Mutating a minibinder against a bacterial GajA/Old nuclease/RecF-like AAA domain

Target sequence: MKSIKKIKLHNFKRFETFMVEFDEELNLLIGDNEAGKSSLLSAIDIVLSGSRSKIETLGIESIFNIDVVEQFLLSSKKYENLPIVFIELYLNEQHNPDVNGKHNSENIICDGLRLCCEPNDDLGKEIKEILEQEESNFPFEYYTISFKTFSGDSYTGYRKFLKHILIDNSQINNEYATREYVKAMYTSNAKDGERHKHQNEYRKFKETFKSSVLNNINDRLVDYNFSVRNSHKANLETDLTLTENNINIENKGKKK

Starting binder sequence: MTDREFARLAVAAAKRALARKGRNPEDRELHALLLDEDVALVELFRPETGEEAVKQVKREDVQ

The predicted pose of the binder on its target:
Amino acid sequence: MKSIKKIKLHNFKRFETFMVEFDEELNLLIGDNEAGKSSLLSAIDIVLSGSRSKIETLGIESIFNIDVVEQFLLSSKKYENLPIVFIELYLNEQHNPDVNGKHNSENIICDGLRLCCEPNDDLGKEIKEILEQEESNFPFEYYTISFKTFSGDSYTGYRKFLKHILIDNSQINNEYATREYVKAMYTSNAKDGERHKHQNEYRKFKETFKSSVLNNINDRLVDYNFSVRNSHKANLETDLTLTENNINIENKGKKK
Amino acid sequence: MTDREFARLAVAAAKRALARKGRNPEDRELHALLLDEDVALVELFRPETGEEAVKQVKREDVQ
């Protein structure tokens, strides 16, 4: 019978180093309004999914512990000190060599799954150039994501060991309410002339980005050009967020 | 037993475990559920305090 023995989280969302063993009758996670909510089952869902696209939908930066990122940016910003993120799901004995091995943070032979998000060494020069800049800029886009069993085997888009259904009615409602709140705050604080001006300038910025940043790719094309979308789902009012203490209010406590 | 029946029993088991720990199961929202043929993971959330309760329920324990 398949069951989860424990989960380990490293630099994931609000957790720096965290572990829960499921041998207990009930695990209680105590904190303020933002502490621990849905992040634990979200971590289980993500690692079980083996799906890079699920992380891309959430946004790769959203899985990082923001305090760890900020501490790195205040440090000497050495490449070798870039934080990694991992989630390890330890299973009971599965009798399945595909999931058995030492590819885990404890370096012990057991059954399990590991998600790791780490700097892409193939982009090391680009990363170092970003870190040498004076401005505060973390190289999230230069990280790579791997899903490996404890045997070291990669897995993708697969729920071979467990299948699951995530139900999170409060999460869905909170996300929509937060986005509507951000939009309402903007529209109530911006005068009509300002809104039109902001939208026009945002579209101009997207065009400038195309001509100044994308020109190297576009110059190599014959009949086509890449452009930045300006649509109902990709405009200023849908792209805005609010931050509090440098954290998006949409991402605080994952769901608050 | 169907997956729906297992999910319902798993939530009930988590609420009973809350009560055994001296918590009021009636002030909780079902925040998340992960379901498998063998186990269910249940997360109950108390809005007033932000406390989460997480339980793994084995299907064999509720059949």

The site on this endonuclease-family protein comprised the target's N-terminus, its strands around L28 and I167, and the helix carrying L40, L41 and I44. The 63-residue starting binder met it with a helix and three strands, pairing its first strand with target H164 to I167 and its third with target N27 to L29. All structures and binding outcomes here were computed, and none was measured experimentally. Each mutant was compared with the reference, the best binder up to that point.

Mutant 1. Q56E changed a third-strand glutamine that lay against target S3 and F22 and hydrogen-bonded to the backbone of target I4. Predicted binding was much weaker, and the starting binder remained the reference. No reliable pose emerged. Glutamate cannot donate a hydrogen bond as glutamine can, and its charge may be costly beside a phenyl ring.

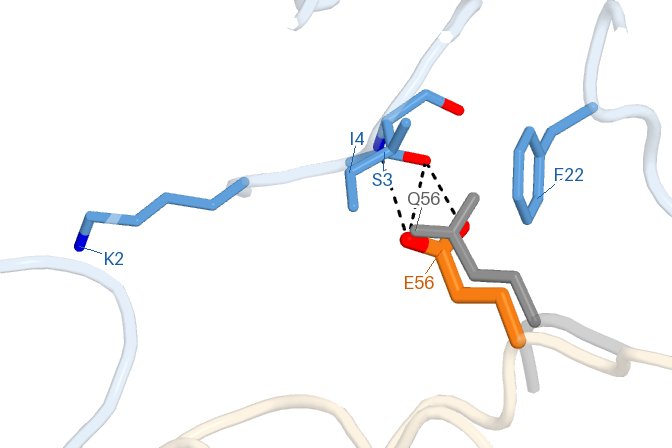
Q56E beside target S3, I4 and F22, with the old side chain gray, the new one orange and target residues blue. The close-ups each come from a single predicted structure, whose polar contacts are dashed; some don't hold up in repeat predictions, and the text doesn't count them.

Mutant 2. L18I altered a helix residue touching target L26, and Q56Y replaced the same glutamine. The pair was predicted to be very harmful and was dropped. The binder could not be placed with confidence. Tyrosine may have been too bulky for the glutamine's niche, though L18I could also have contributed.

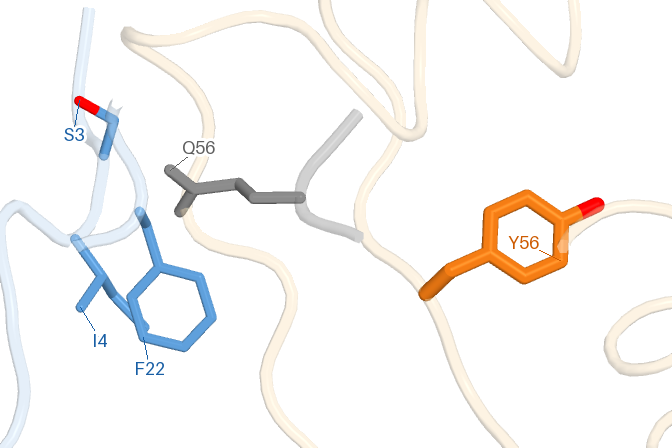
Q56Y laid onto the earlier pose, near target S3, I4 and F22.

Mutant 3. E43Q removed the charge from a second-strand residue resting against target L41. It was predicted to be harmless but brought no gain, so the reference stood. Glutamine kept that contact, suggesting that the charge was dispensable.

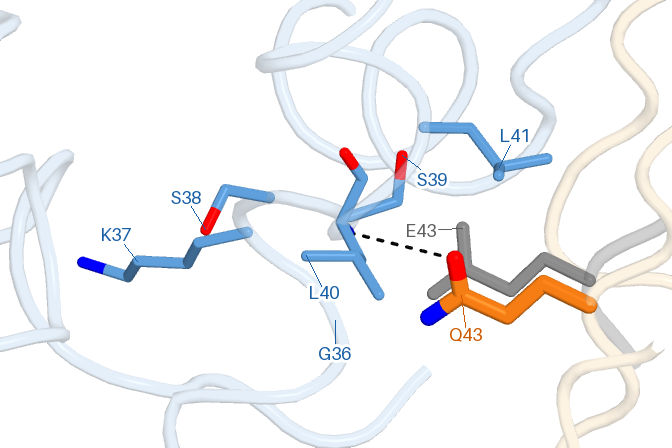
E43Q with target S38, S39, L40 and L41.

Mutant 4. D36L replaced a loop aspartate that touched target L162 and hydrogen-bonded to the backbone of target K163. The mutant was predicted to bind better and became the reference. Leucine settled against target I4 and H164, and binder L35 switched its backbone pairing from target H164 to I165. Covering nonpolar surface probably outweighed the lost hydrogen bond.

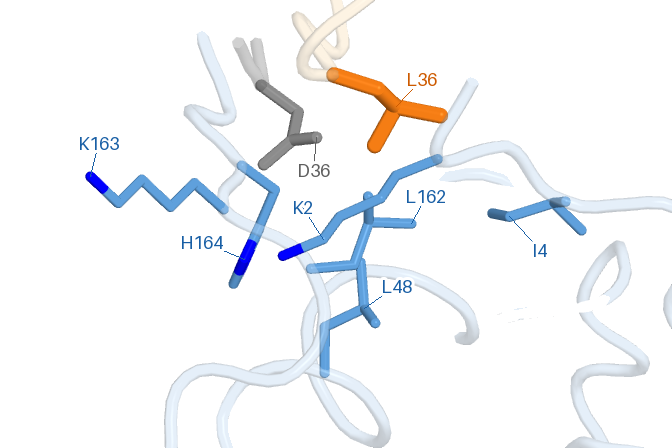
D36L among target I4, L162, K163 and H164.

Mutant 5. E51Q and V54L both lay in the third strand, where E51 grazed target L29 and D32, and V54 made a backbone hydrogen bond with target L28. Together they were predicted to stabilize the complex, and both were carried forward. Q51 stayed peripheral, while L54 reached target F22 and paired with the backbone of target N27. The longer hydrophobic side chain offered the likelier explanation, although this pair could not separate the effects.

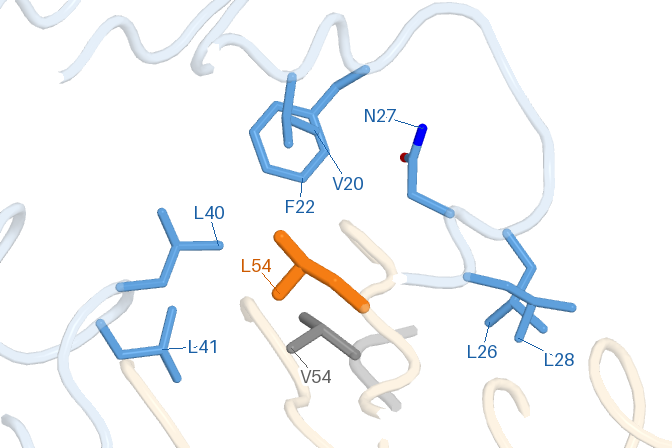
V54L with target F22, N27, L28 and L41.

Mutant 6. E43A shortened the glutamate lying against target L41. The mutant was predicted to bind far worse and was discarded. Alanine still touched that leucine, so the contacts did not explain the drop. Since glutamine had been tolerated, length or hydrogen-bonding ability may have mattered more than charge.

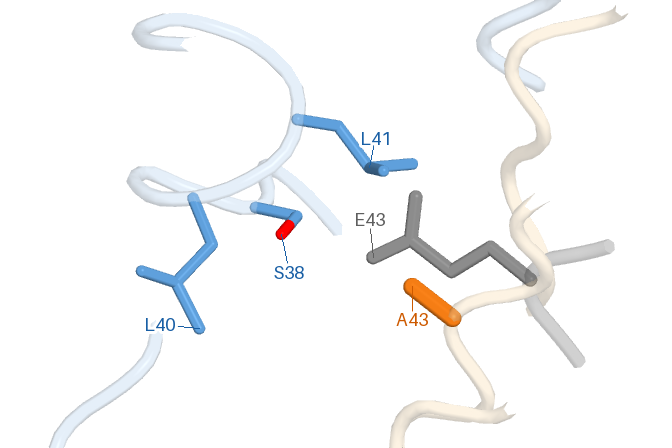
E43A near target S38, L40 and L41.

Mutant 7. L36V and D38F changed the loop in which L36 contacted target I4 and H164, and D38 lay against target M1 and hydrogen-bonded to the backbone of target K2. They were predicted to destabilize the complex severely, and neither was kept. The model found no dependable pose. Valine may have fallen short of leucine's contacts, or phenylalanine may have cost the loop its polar anchor.

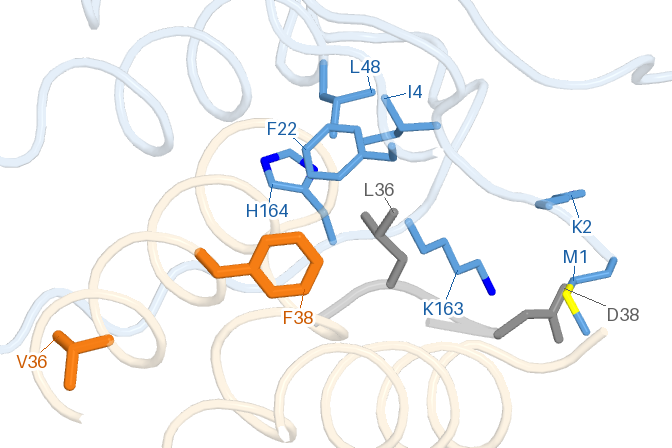
L36V and D38F laid onto the earlier pose, near target M1, K2, I4 and H164.

Mutant 8. D3H changed a helix residue that only brushed target I165, and R28W a loop residue with no consistent target contact. Predicted binding was stronger, making this the new reference. H3 remained marginal, but W28 rested against target L28, and binder E43 gained a hydrogen bond to the backbone of target L41. The indole plausibly buried more hydrophobic surface, though neither mutation was tested alone.

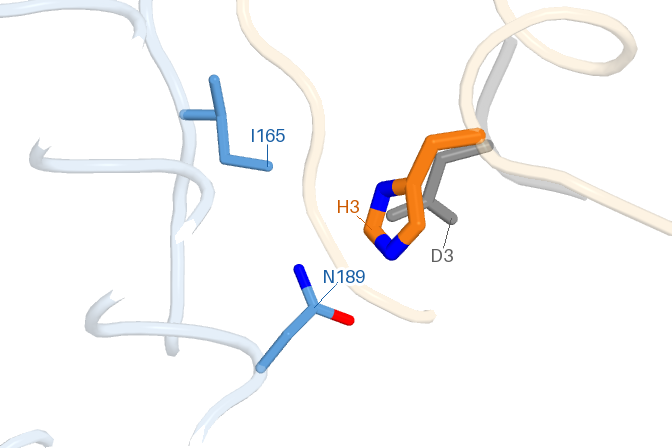
D3H near target I165 and N189, with the old binder laid onto the new pose.

Mutant 9. L36Y and D38S replaced the leucine against target I4 and H164 and the aspartate beside target M1 and K2. The combination was predicted to be strongly harmful and was set aside. Y36 lay against target L162 and K163 instead, and S38 hardly reached the target. The binder shifted, and its helix lost contacts with target E25 and L26. An oversized ring or the missing hydrogen bond could have displaced it.

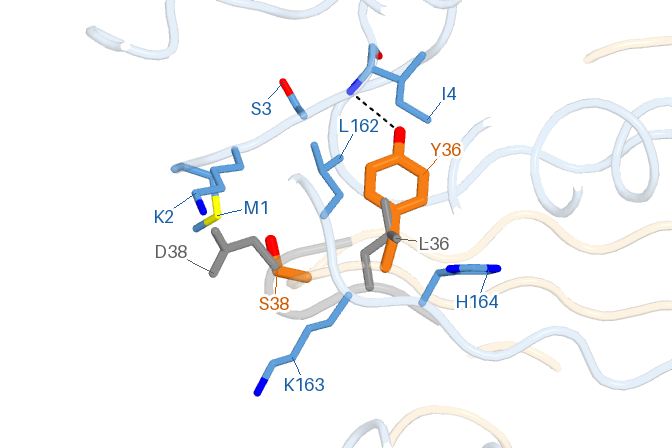
L36Y and D38S with target M1, K2, I4, L162 and K163.

Mutant 10. E52M replaced a third-strand glutamate that formed a salt bridge with target R14 and met target L29 through both packing and a backbone hydrogen bond. Predicted binding was about the same, and the reference was retained. Methionine lost the salt bridge but preserved the contacts with target L29, suggesting that the ion pair was not essential.

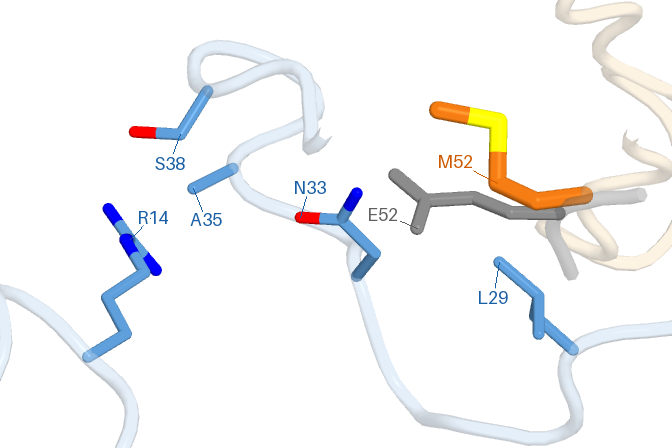
E52M beside target R14 and L29.

Mutant 11. R4F changed a helix residue without a lasting target contact, and Q51E restored the original glutamate where glutamine skimmed target L29 and G31. The pair was predicted to be harmless, with no benefit, and was not adopted. F4 found no partner and E51 stayed at the margin, probably leaving both too remote to matter.

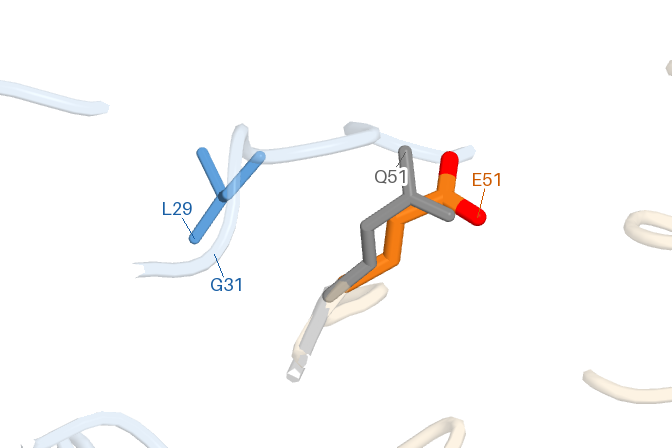
Q51E, from the double mutant, near target L29 and G31.

Mutant 12. Q51E was made alone, again at the fringe of target L29 and G31. Predicted binding was essentially unchanged, so Q51 stayed. Glutamate made the same faint contacts. This indifference pointed to V54L as the source of the gain in mutant 5.

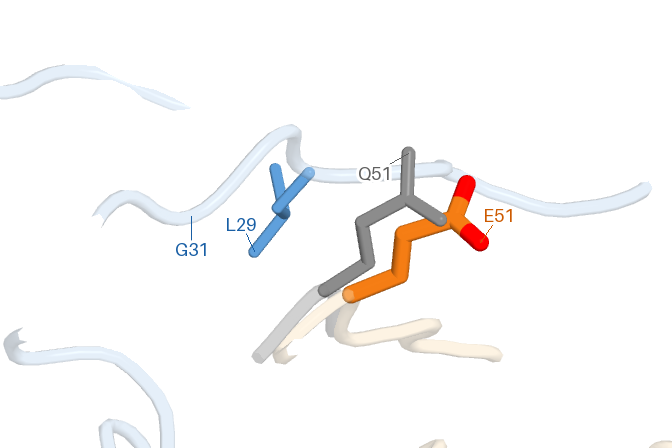
Q51E alone, beside target L29 and G31.

Mutant 13. A32K enlarged a first-strand alanine facing target L41, while E52L replaced the glutamate contacting target R14 and L29. The mutant was predicted to bind worse and was not kept. K32 gained a salt bridge with target D168 and a hydrogen bond to target S42. L52 kept its backbone pairing and touched target A35, but lost the salt bridge. Binder H31 also lost contacts with target S38 and S39. Because methionine had been tolerated at 52, crowding by lysine seemed the likelier cause, though this was unproven.

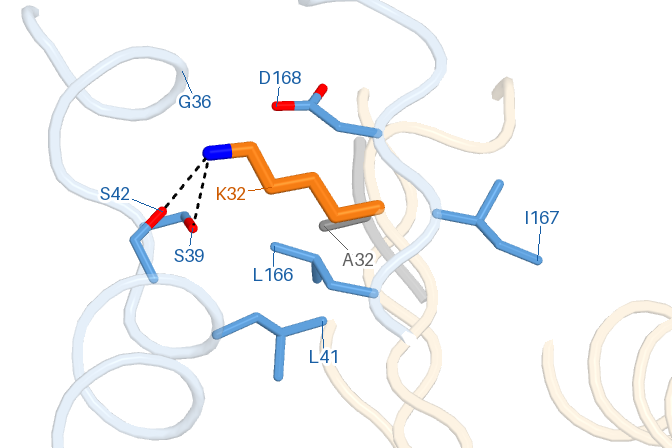
A32K among target S39, L41, S42 and D168.

Mutant 14. Q51E, at the edge of target L29 and G31, was combined with R59K, in a loop position with no regular target contact. The predicted effect was neutral, and the reference stood. E51 remained peripheral and K59 stayed clear of the target, which probably explained the tolerance.

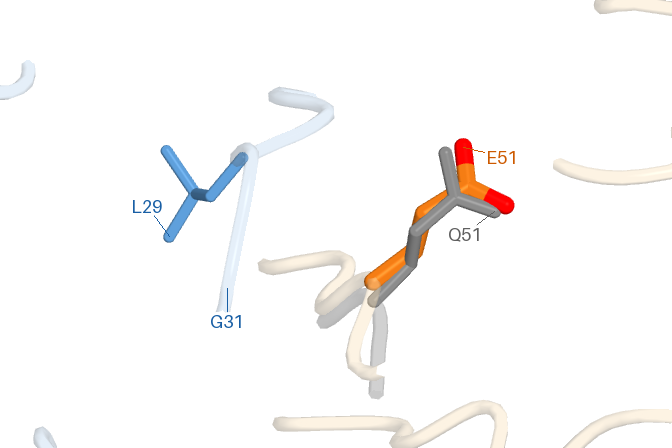
Q51E, from the mutant also carrying R59K, near target L29 and G31.

Mutant 15. A32L replaced the alanine against target L41, and K55H a third-strand lysine that touched target L26 and hydrogen-bonded to the backbone of target E25. Predicted binding was far weaker, and both were rejected. The pose moved, L32 met target I167 instead, and binder L30 lost its hydrogen bond to target N169. H55 retained only the contact with target L26. Bulk at 32 was again suspect, but the lysine's lost hydrogen bond could also have mattered.

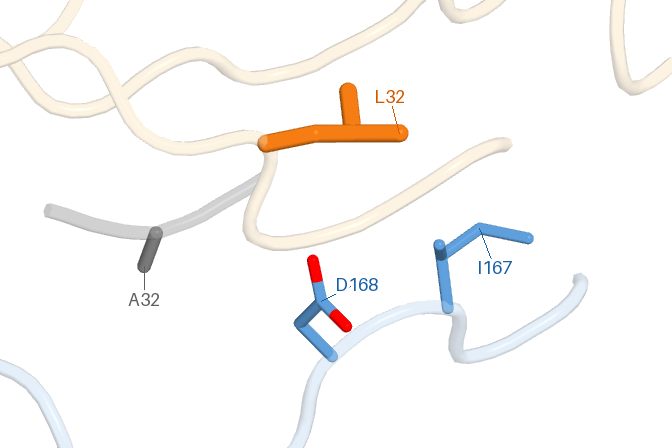
A32L near target I167 and D168, with the old binder laid onto the new pose.

Mutant 16. L33V shortened a first-strand leucine that paired with and lay against target I167, and L54K replaced the leucine contacting target F22 and L41. The pair was predicted to destabilize the complex greatly, leaving the reference unchanged. V33 lost the strand pairing. K54 kept its backbone bond to target N27 but moved toward target L29 and L40. A charge among hydrophobic residues and a loosened first strand were both plausible causes.

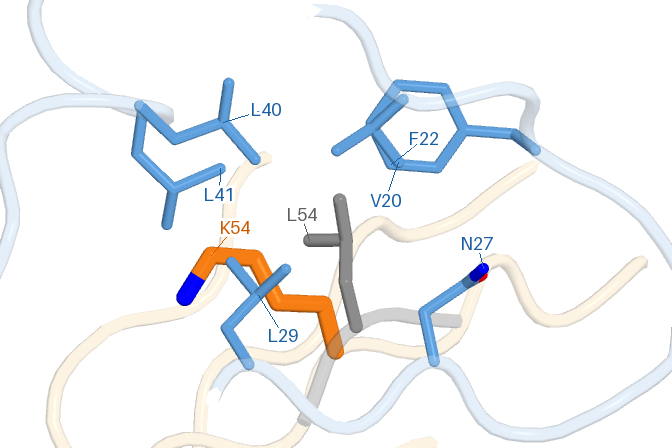
L54K among target F22, N27, L29, L40 and L41.

The best design was mutant 8, carrying D3H, R28W, D36L, E51Q and V54L. It was predicted to bind far better than the starting binder, with a confidently modelled interface.

Final binder sequence: MTHREFARLAVAAAKRALARKGRNPEDWELHALLLLEDVALVELFRPETGQEALKQVKREDVQ

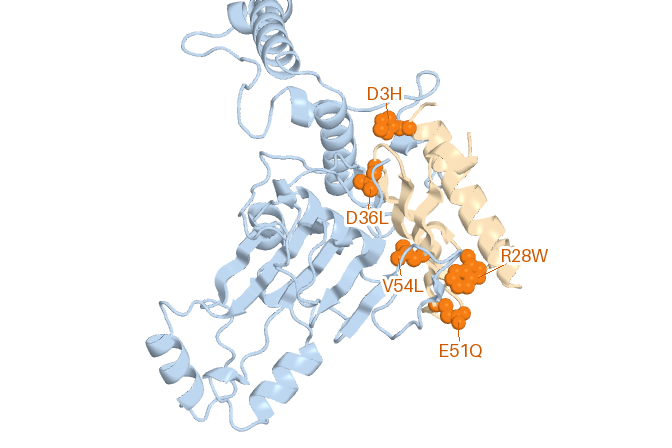
The final complex, with the target pale blue, the binder pale orange and the side chains that differ from the start as orange spheres.

The predictions favored a binder that paired its first strand with target I165 to N169 and its third with target N27 to L29, while its helix covered target L26. Hydrophobic side chains filled the space between the strands, with binder L34 and L41 against the target helix, leucine at 36 against target I4 and H164, and leucine at 54 against target F22 and L41. Tryptophan at 28 beside target L28 was favored as part of a pair. Among polar positions, the predictions preferred glutamine at 56, bonded to the backbone of target I4, and a long side chain, glutamate or glutamine, at 43. Positions 4, 51 and 59 tolerated the changes tried, and 52 accepted methionine.

The clearest mutations to avoid were Q56E and E43A. On evidence from double mutants only, the predictions also argued against enlarging A32, putting a charge at 54, shortening L33, replacing K55, or moving away from the L36 and D38 loop.